The target was KRAB-A domain-containing protein 2-like from Polyphaga, possibly just one domain of it. The site was a pair of helical stretches and the polar loop between them, and the binder was a nanobody. All structures and outcomes here were computed rather than measured, so real binding may differ.

Target: MEKEEPLSDMKNRFNNRLTELVSVKSQNSQIFTKTAYMEMIKKVKNSKSKQTNKTPSDYQRLRRFDVMTIREVEKLIVPVKEDNVIKYYVHTEEIFDTLRDLHITIGHGGRNRMEKEVHSKFKNITREMIVIYLNLCMTCQKKH

Starting nanobody: EVQLVESGGGLVQAGGSLRLSCVASGITVEEYILAWYRQPPGNERDWVATILLENLAYADSVKGRFTVSRDNAKNTLYLQMNSLEPEDTATYYCWDQANRIWGQGTLVTVSS

Modelled complex:
């Protein structure tokens, strides 16, 4: 019998393909390692704590980023507008698990459904990342 | 405050080798996504290689000839270029993905 690929192997294959994808010239998405993500959280908090004397860099940062605490974990988000829609930024070490969990939640839906759900919740997960994940998903591959 | 400075470019005969350096400040080379790109004369920048933590990726045109490495103590990214050909002639740039910062570039010219 063919062995099923362990989840850790799928994650490694995803992360290898992610490295190649980040390298292609396209990308308007701002992509972070975990370290870069945490440093941005610190910078955003520092910019917000200034009562006076914000620099132009502080204002530019605060146009793109905010920080929200969820269950004692700080998350980088797109600043919330009056529609109260929350969009998250993710770092490279969590993209695979994020895609996997969402895909399971929608019942292994197809590419269009997955893209809609991902883009409603996440700012910096691209269509290409979703395609990489779906090509690795054993359940979806078995369907055709 | 992030700054990337490339060096090591120059004129080399085909078949030769060069090592490029990219010295970083404001970030740590071992914990940020960094890449090498090159811009041939009159063309757009083309991707060469990327390092993301322990993962390396190379463009097909340079696989087997170019190697990326780091020296964490010097906060420096390297591009070792072997078996150079005239097609490798370009200005080489270091790129920080998270901060979207380019270095100033270093020119490599490979003569026949």
């Amino acid at each position: 019998m063919e062995k099923e690929e362990p989840l850790s192997d799928m994650k490694n294959r995803f992360n290898n393909r992610l490295t190649e994808l980040v390298s292609v010239k396209s990308q308007n998405s701002q992509i972070f390692t975990k370290t870069a993500y945490m440093e941005m959280i610190k910078k955003v908090k520092n910019s917000k704590s200034k009562q006076t004397n914000k620099t132009p860099s502080d204002y530019q940062r605060l146009r793109r980023f905010d920080v929200m605490t969820i269950r004692e974990v700080e998350k980088l988000i797109v600043p919330v507008k009056e529609d109260n829609v929350i969009k998250y930024y993710v770092h490279t070490e969590e993209i695979f698990d994020t895609l996997r969990d969402l895909h399971i939640t929608i019942g292994h839906g197809g590419r269009n459904r997955m893209e809609k759900e991902v883009h409603s919740k996440f700012k910096n997960i691209t269509r290409e990342m979703i395609v990489i994940y779906l090509n690795l998903c054993m359940t979806c591959q078995k369907k055709h | 405050e992030v700054q990337l400075v490339e060096s090591g470019g120059g004129l080399v005969q085909a078949g030769g080798s060069l090592r490029l350096s990219c010295v970083a400040s404001g970030i740590t080379v071992e914990e940020y996504i960094l890449a090498w790109y090159r811009q041939p004369p009159g063309n757009e920048r083309d991707w060469v290689a990327t390092i993301l933590l322990e993962n390396l990726a190379y463009a097909d045109s340079v696989k087997g000839r170019f190697t990326v490495s780091r020296d964490n103590a010097k906060n420096t990214l390297y591009l070792q270029m072997n078996s150079l050909e005239p097609e490798d002639t370009a200005t080489y740039y270091c790129w920080d993905q998270a901060n979207r910062i380019w270095g100033q570039g270093t020119l490599v010219t490979v003569s026949s």

Numbering is sequential along each chain, not an antibody scheme. Mutations are always in the binder.

## Step 1: A98K

The CDR3 mutation A98K weakened predicted binding sharply. The alanine had hydrogen-bonded through its backbone to target Q30, whereas the lysine variant could not be placed reliably on the target. Lysine has the same backbone groups, so its length or charge was probably the problem. The starting design remained the running best.

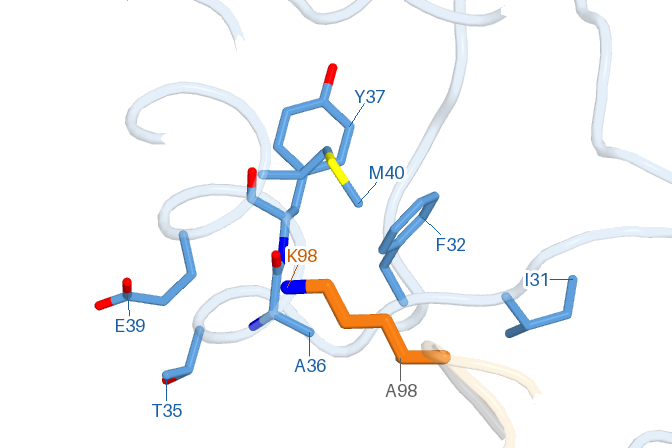
A98K laid onto the earlier design's pose near target I31, F32 and A36, with the old side chain gray, the new one orange and target residues blue. The close-ups each come from a single predicted structure, whose polar contacts are dashed; the discussion ignores those that don't recur across predictions.

## Step 2: E31D+L56F

With E31D+L56F, predicted binding held about level. In CDR1, aspartate kept the glutamate's backbone hydrogen bond to target T33 and its packing against T35. In CDR2, phenylalanine only grazed target T19, as leucine had, so the larger ring found little use. Neither mutation was kept.

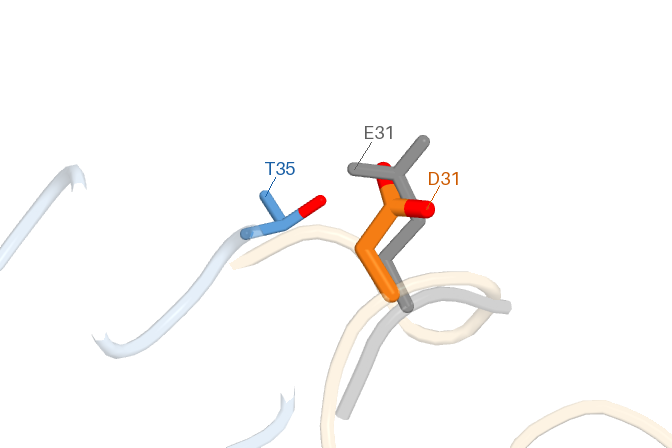
E31D beside target T35.

## Step 3: E31M

When E31M was modeled, the complex was essentially unaffected. Methionine made the same contacts with target T33 and T35 without the negative charge, which suggests that the charge contributed little. The running best did not change.

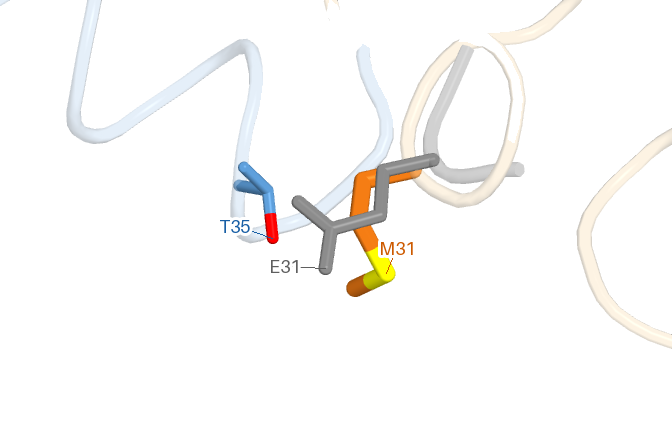
E31M beside target T35.

## Step 4: Y32S+A98N

Set against the running best, Y32S+A98N was far inferior in predicted binding. Y32 in CDR1 had rested on target A36, and A98 had bonded to target Q30, but the variant had no dependable binding mode. Losing the ring or enlarging the alanine could each explain that. Both mutations were dropped.

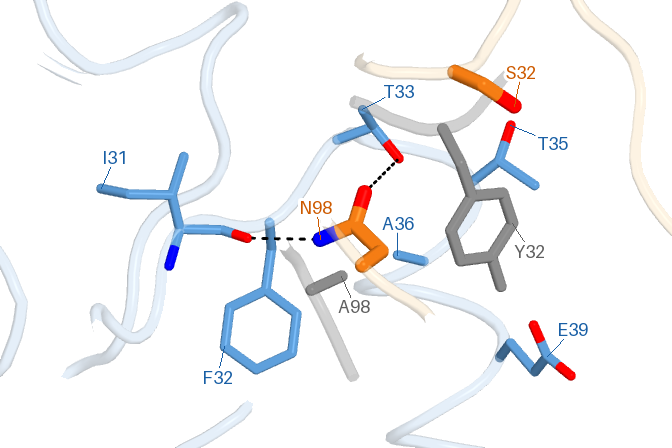
A98N and Y32S near target I31, F32, A36 and E39.

## Step 5: E31H+R100Q

E31H+R100Q strengthened predicted binding and became the running best. Histidine preserved the contacts with target T33 and T35. In CDR3, R100 had hydrogen-bonded to the backbone of target Q27; glutamine did so too, while also bonding to the S29 backbone and packing on Q30. A neutral amide plausibly suits this loop, with target R64 nearby, though neither mutation was tested alone.

Elsewhere, binder Y32 gained packing and a hydrogen bond with target E39, framework Y37 settled against target Q27, and binder L53 left target E93.

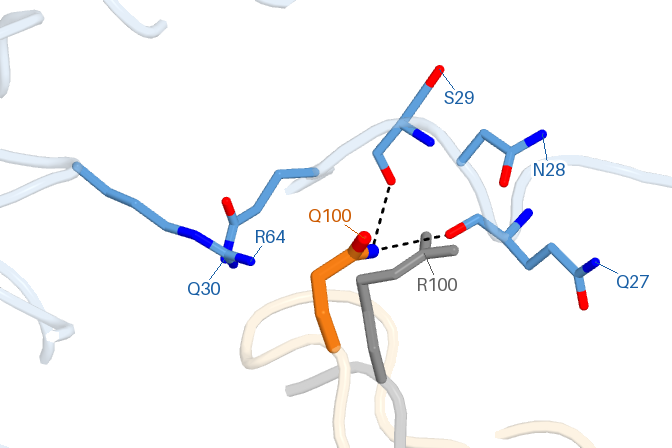
R100Q beside target Q27, S29, Q30 and R64.

## Step 6: Y32S+N55D

For Y32S+N55D, predicted binding worsened greatly, with no convincing docked arrangement. Serine is too short to replace a tyrosine that covered target A36 and hydrogen-bonded to E39. N55D also put a charge where CDR2 had packed on target T19, so either could have contributed. The pair was discarded.

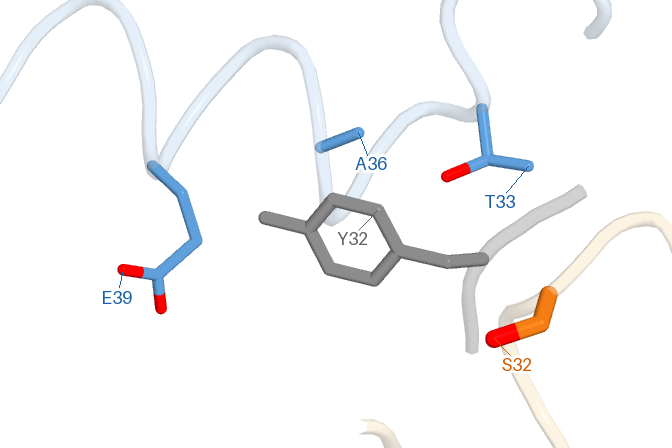
Y32S near target T33, A36 and E39.

## Step 7: H31L+Y32H+T50L

When H31L+Y32H+T50L was modeled, the complex was severely destabilized. The original residues had contacted target T33 and T35, A36 and E39, and S23, respectively, but the variant's placement was too uncertain to assign new contacts. Histidine lacks tyrosine's reach, and leucine at CDR2 position 50 may have crowded target S23. None was carried forward.

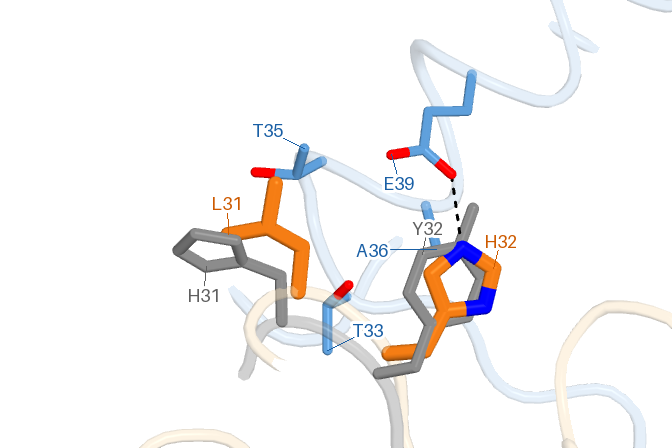
Y32H and H31L near target T33, T35, A36 and E39.

## Step 8: Y32I+Q100L

The Y32I+Q100L variant fell far below the running best in predicted binding and found no reliable pose. Both mutations replaced hydrogen-bonding side chains with hydrocarbon: Y32 had bonded to target E39, and Q100 to the backbone of target Q27 and S29. Leaving those polar groups without partners is a plausible cause. Neither was kept.

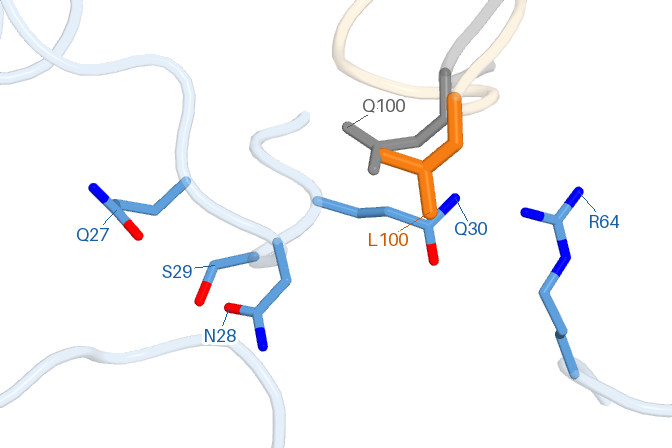
Q100L beside target Q27, S29, Q30 and R64.

## Step 9: Q97L+N99D

Q97L+N99D, both in CDR3, improved predicted binding and became the running best. Q97 had hydrogen-bonded to target S26 and S29 and packed on S26 and I31; leucine gave up the bonds but packed against all of these residues. N99 had only brushed target Q30, M40 and K43, whereas aspartate formed a salt bridge with K43. That charge pairing is an attractive explanation, although it was not isolated.

Binder E1 also paired with target R61, and binder Y37 and W95 bonded to the backbone of target Q27 and S26, respectively. Binder A98 and Q100 lost their contacts with target Q30.

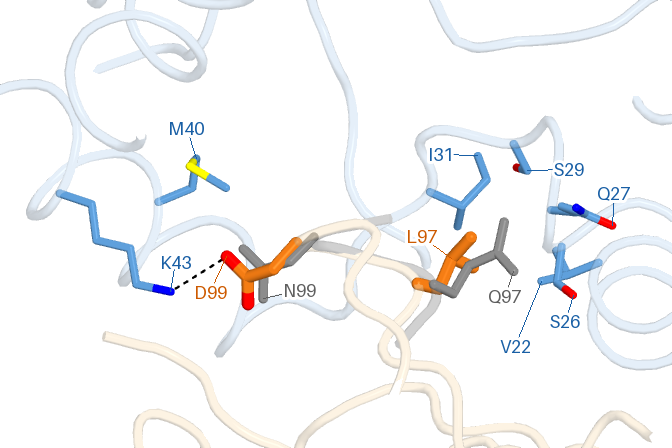
Q97L and N99D near target S26, S29, I31 and K43.

## Step 10: H31D+Q100R

With H31D+Q100R, predicted binding worsened. Aspartate retained the contacts with target T33 and T35. Arginine retained the bond to the target S29 backbone but brought its positive charge close to target R64, and binder L97 lost its packing on target I31. Since D31 had been tolerated in step 2, repulsion at position 100 is the likelier cause. The running best stood.

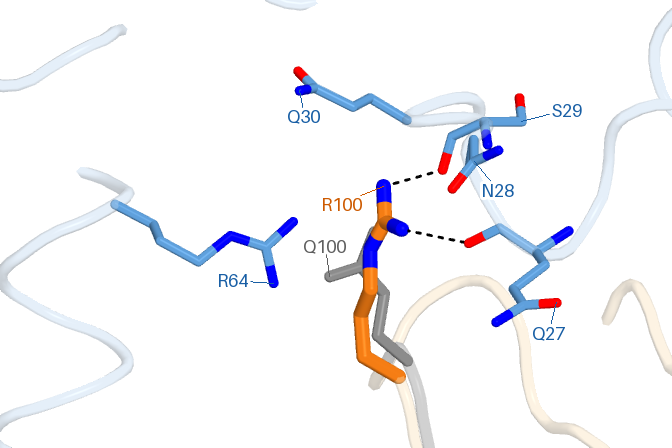
Q100R beside target S29 and R64.

## Step 11: Y32V+T50R

When Y32V+T50R was modeled, the complex was strongly destabilized and had no well-defined pose. Valine could hardly span target A36 and E39 as tyrosine had, while arginine put a long, charged side chain where threonine had fitted against target S23. Either might have been enough, and both were dropped.

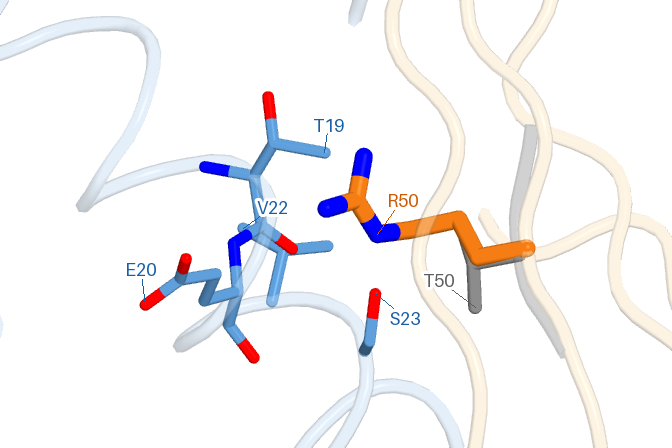
T50R laid onto the earlier design's pose near target T19, E20, V22 and S23.

## Step 12: L52V

Compared with the running best, the CDR2 variant L52V was superior in predicted binding and replaced it. Valine packed on target T19 just as leucine had, so the visible changes lay elsewhere. Binder I33 gained packing on target V22, binder A57 met target S23, and the backbone of binder A98 hydrogen-bonded to target R64. The bridge from binder E1 to target R61 disappeared, as did the bonds from binder Y37 and W95 to target S26. The shorter side chain may have let the nanobody sit more snugly against the helix.

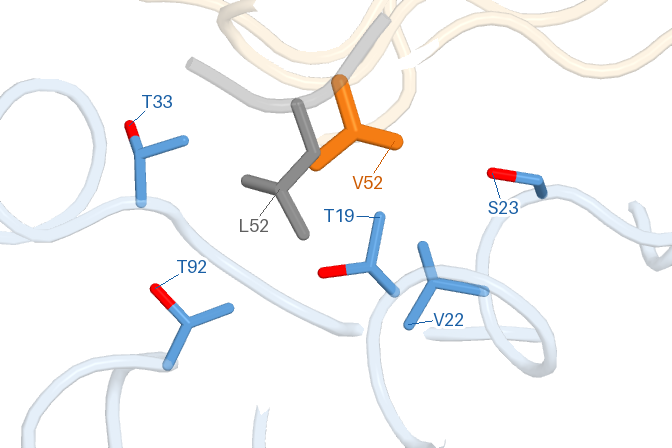
L52V near target T19, V22 and S23.

## Step 13: I33R+L97I+A98V

I33R+L97I+A98V weakened predicted binding drastically, leaving no trustworthy pose. I33 in CDR1 had nestled against target V22, I31 and T33, a largely nonpolar patch ill suited to arginine. L97 had packed on target S29, and A98 had packed on target F32 while bonding to R64. Branching near the backbone could have disturbed either CDR3 position, so the cause remained unresolved. None was kept.

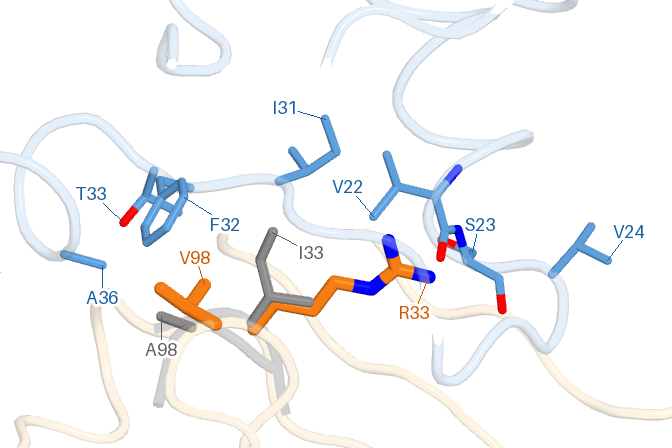
I33R and A98V laid onto the earlier design's pose near target V22, I31, F32 and T33.

## Step 14: A35Q+L53E+L56I

With A35Q+L53E+L56I, predicted binding improved, giving a new running best. None of the replaced residues had touched the target consistently. Q35, at the end of CDR1, now lightly brushed target V22, S26 and Q27. In CDR2, I56 still made no steady contact, and E53 sat near target E93, a nominally unfavorable pairing.

These direct contacts explain little. However, binder W95 gained a hydrogen bond to the backbone of target Q27 and binder L97 packed on that residue, so the benefit may have been indirect.

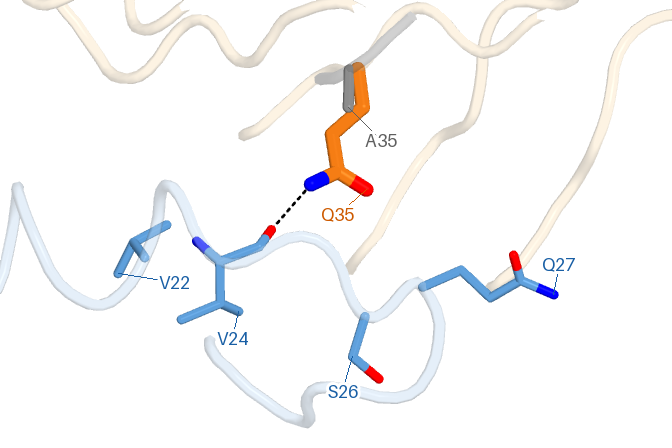
A35Q near target V22, S26 and Q27.

## Step 15: G26H+H31F

When G26H+H31F was modeled, the complex was greatly destabilized. Glycine in CDR1 had skimmed target E39 and K43, while histidine skimmed only K43. Phenylalanine kept the contacts with target T33 and T35. Yet binder Y32 lost both its packing and its hydrogen bond with target E39, and binder I33 came off target I31. Replacing a flexible glycine or adding bulk at 31 may have shifted CDR1. The pair was rejected.

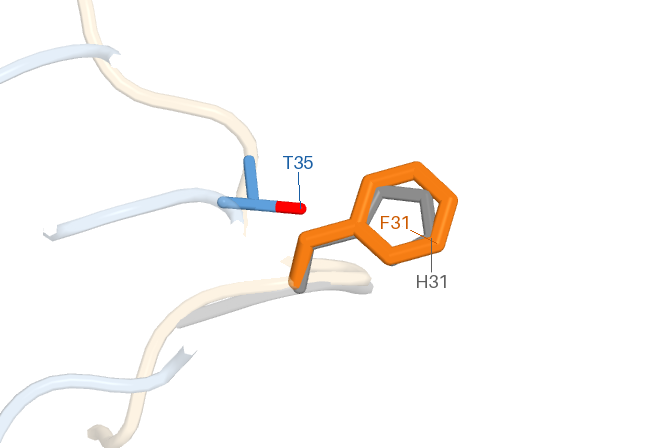
H31F beside target T35.

## The final design

The best design came from step 14 and carried E31H+A35Q+L52V+L53E+L56I+Q97L+N99D+R100Q. Its predicted binding was far better than the start's, and its interface was modeled with confidence.

Final nanobody: EVQLVESGGGLVQAGGSLRLSCVASGITVEHYILQWYRQPPGNERDWVATIVEENIAYADSVKGRFTVSRDNAKNTLYLQMNSLEPEDTATYYCWDLADQIWGQGTLVTVSS

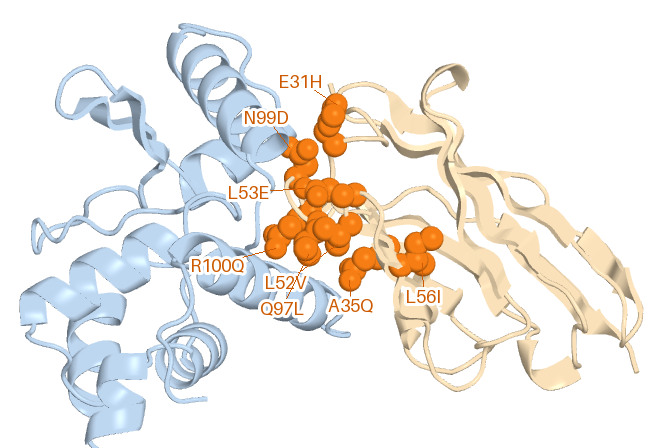
The final complex, with the target pale blue, the binder pale orange and side chains that differ from the start as orange spheres.

## What this target wants

In CDR1, the predictions favored tyrosine at 32, spanning target A36 and E39, and hydrophobic I33 against target V22, I31 and T33. Every variant replacing either fared far worse, although all carried other mutations too. Position 31 bonded through its backbone and tolerated several side chains.

Along the helix bearing target T19 and S23, they favored compact residues: threonine at binder position 50 and valine at 52. In CDR3, the preferred combination was leucine at 97, a small residue at 98, an acid at 99 facing target K43, and a neutral polar residue at 100 beside target R64. Binder Y37, W95, L97 and W102 gathered around target Q27 in the final model, though only position 97 was varied.

The predictions argued against lysine at 98 and, less directly, against other enlargements there, bulk at 50, positive charge at 33 or 100, and CDR1 changes that pull Y32 away from target E39.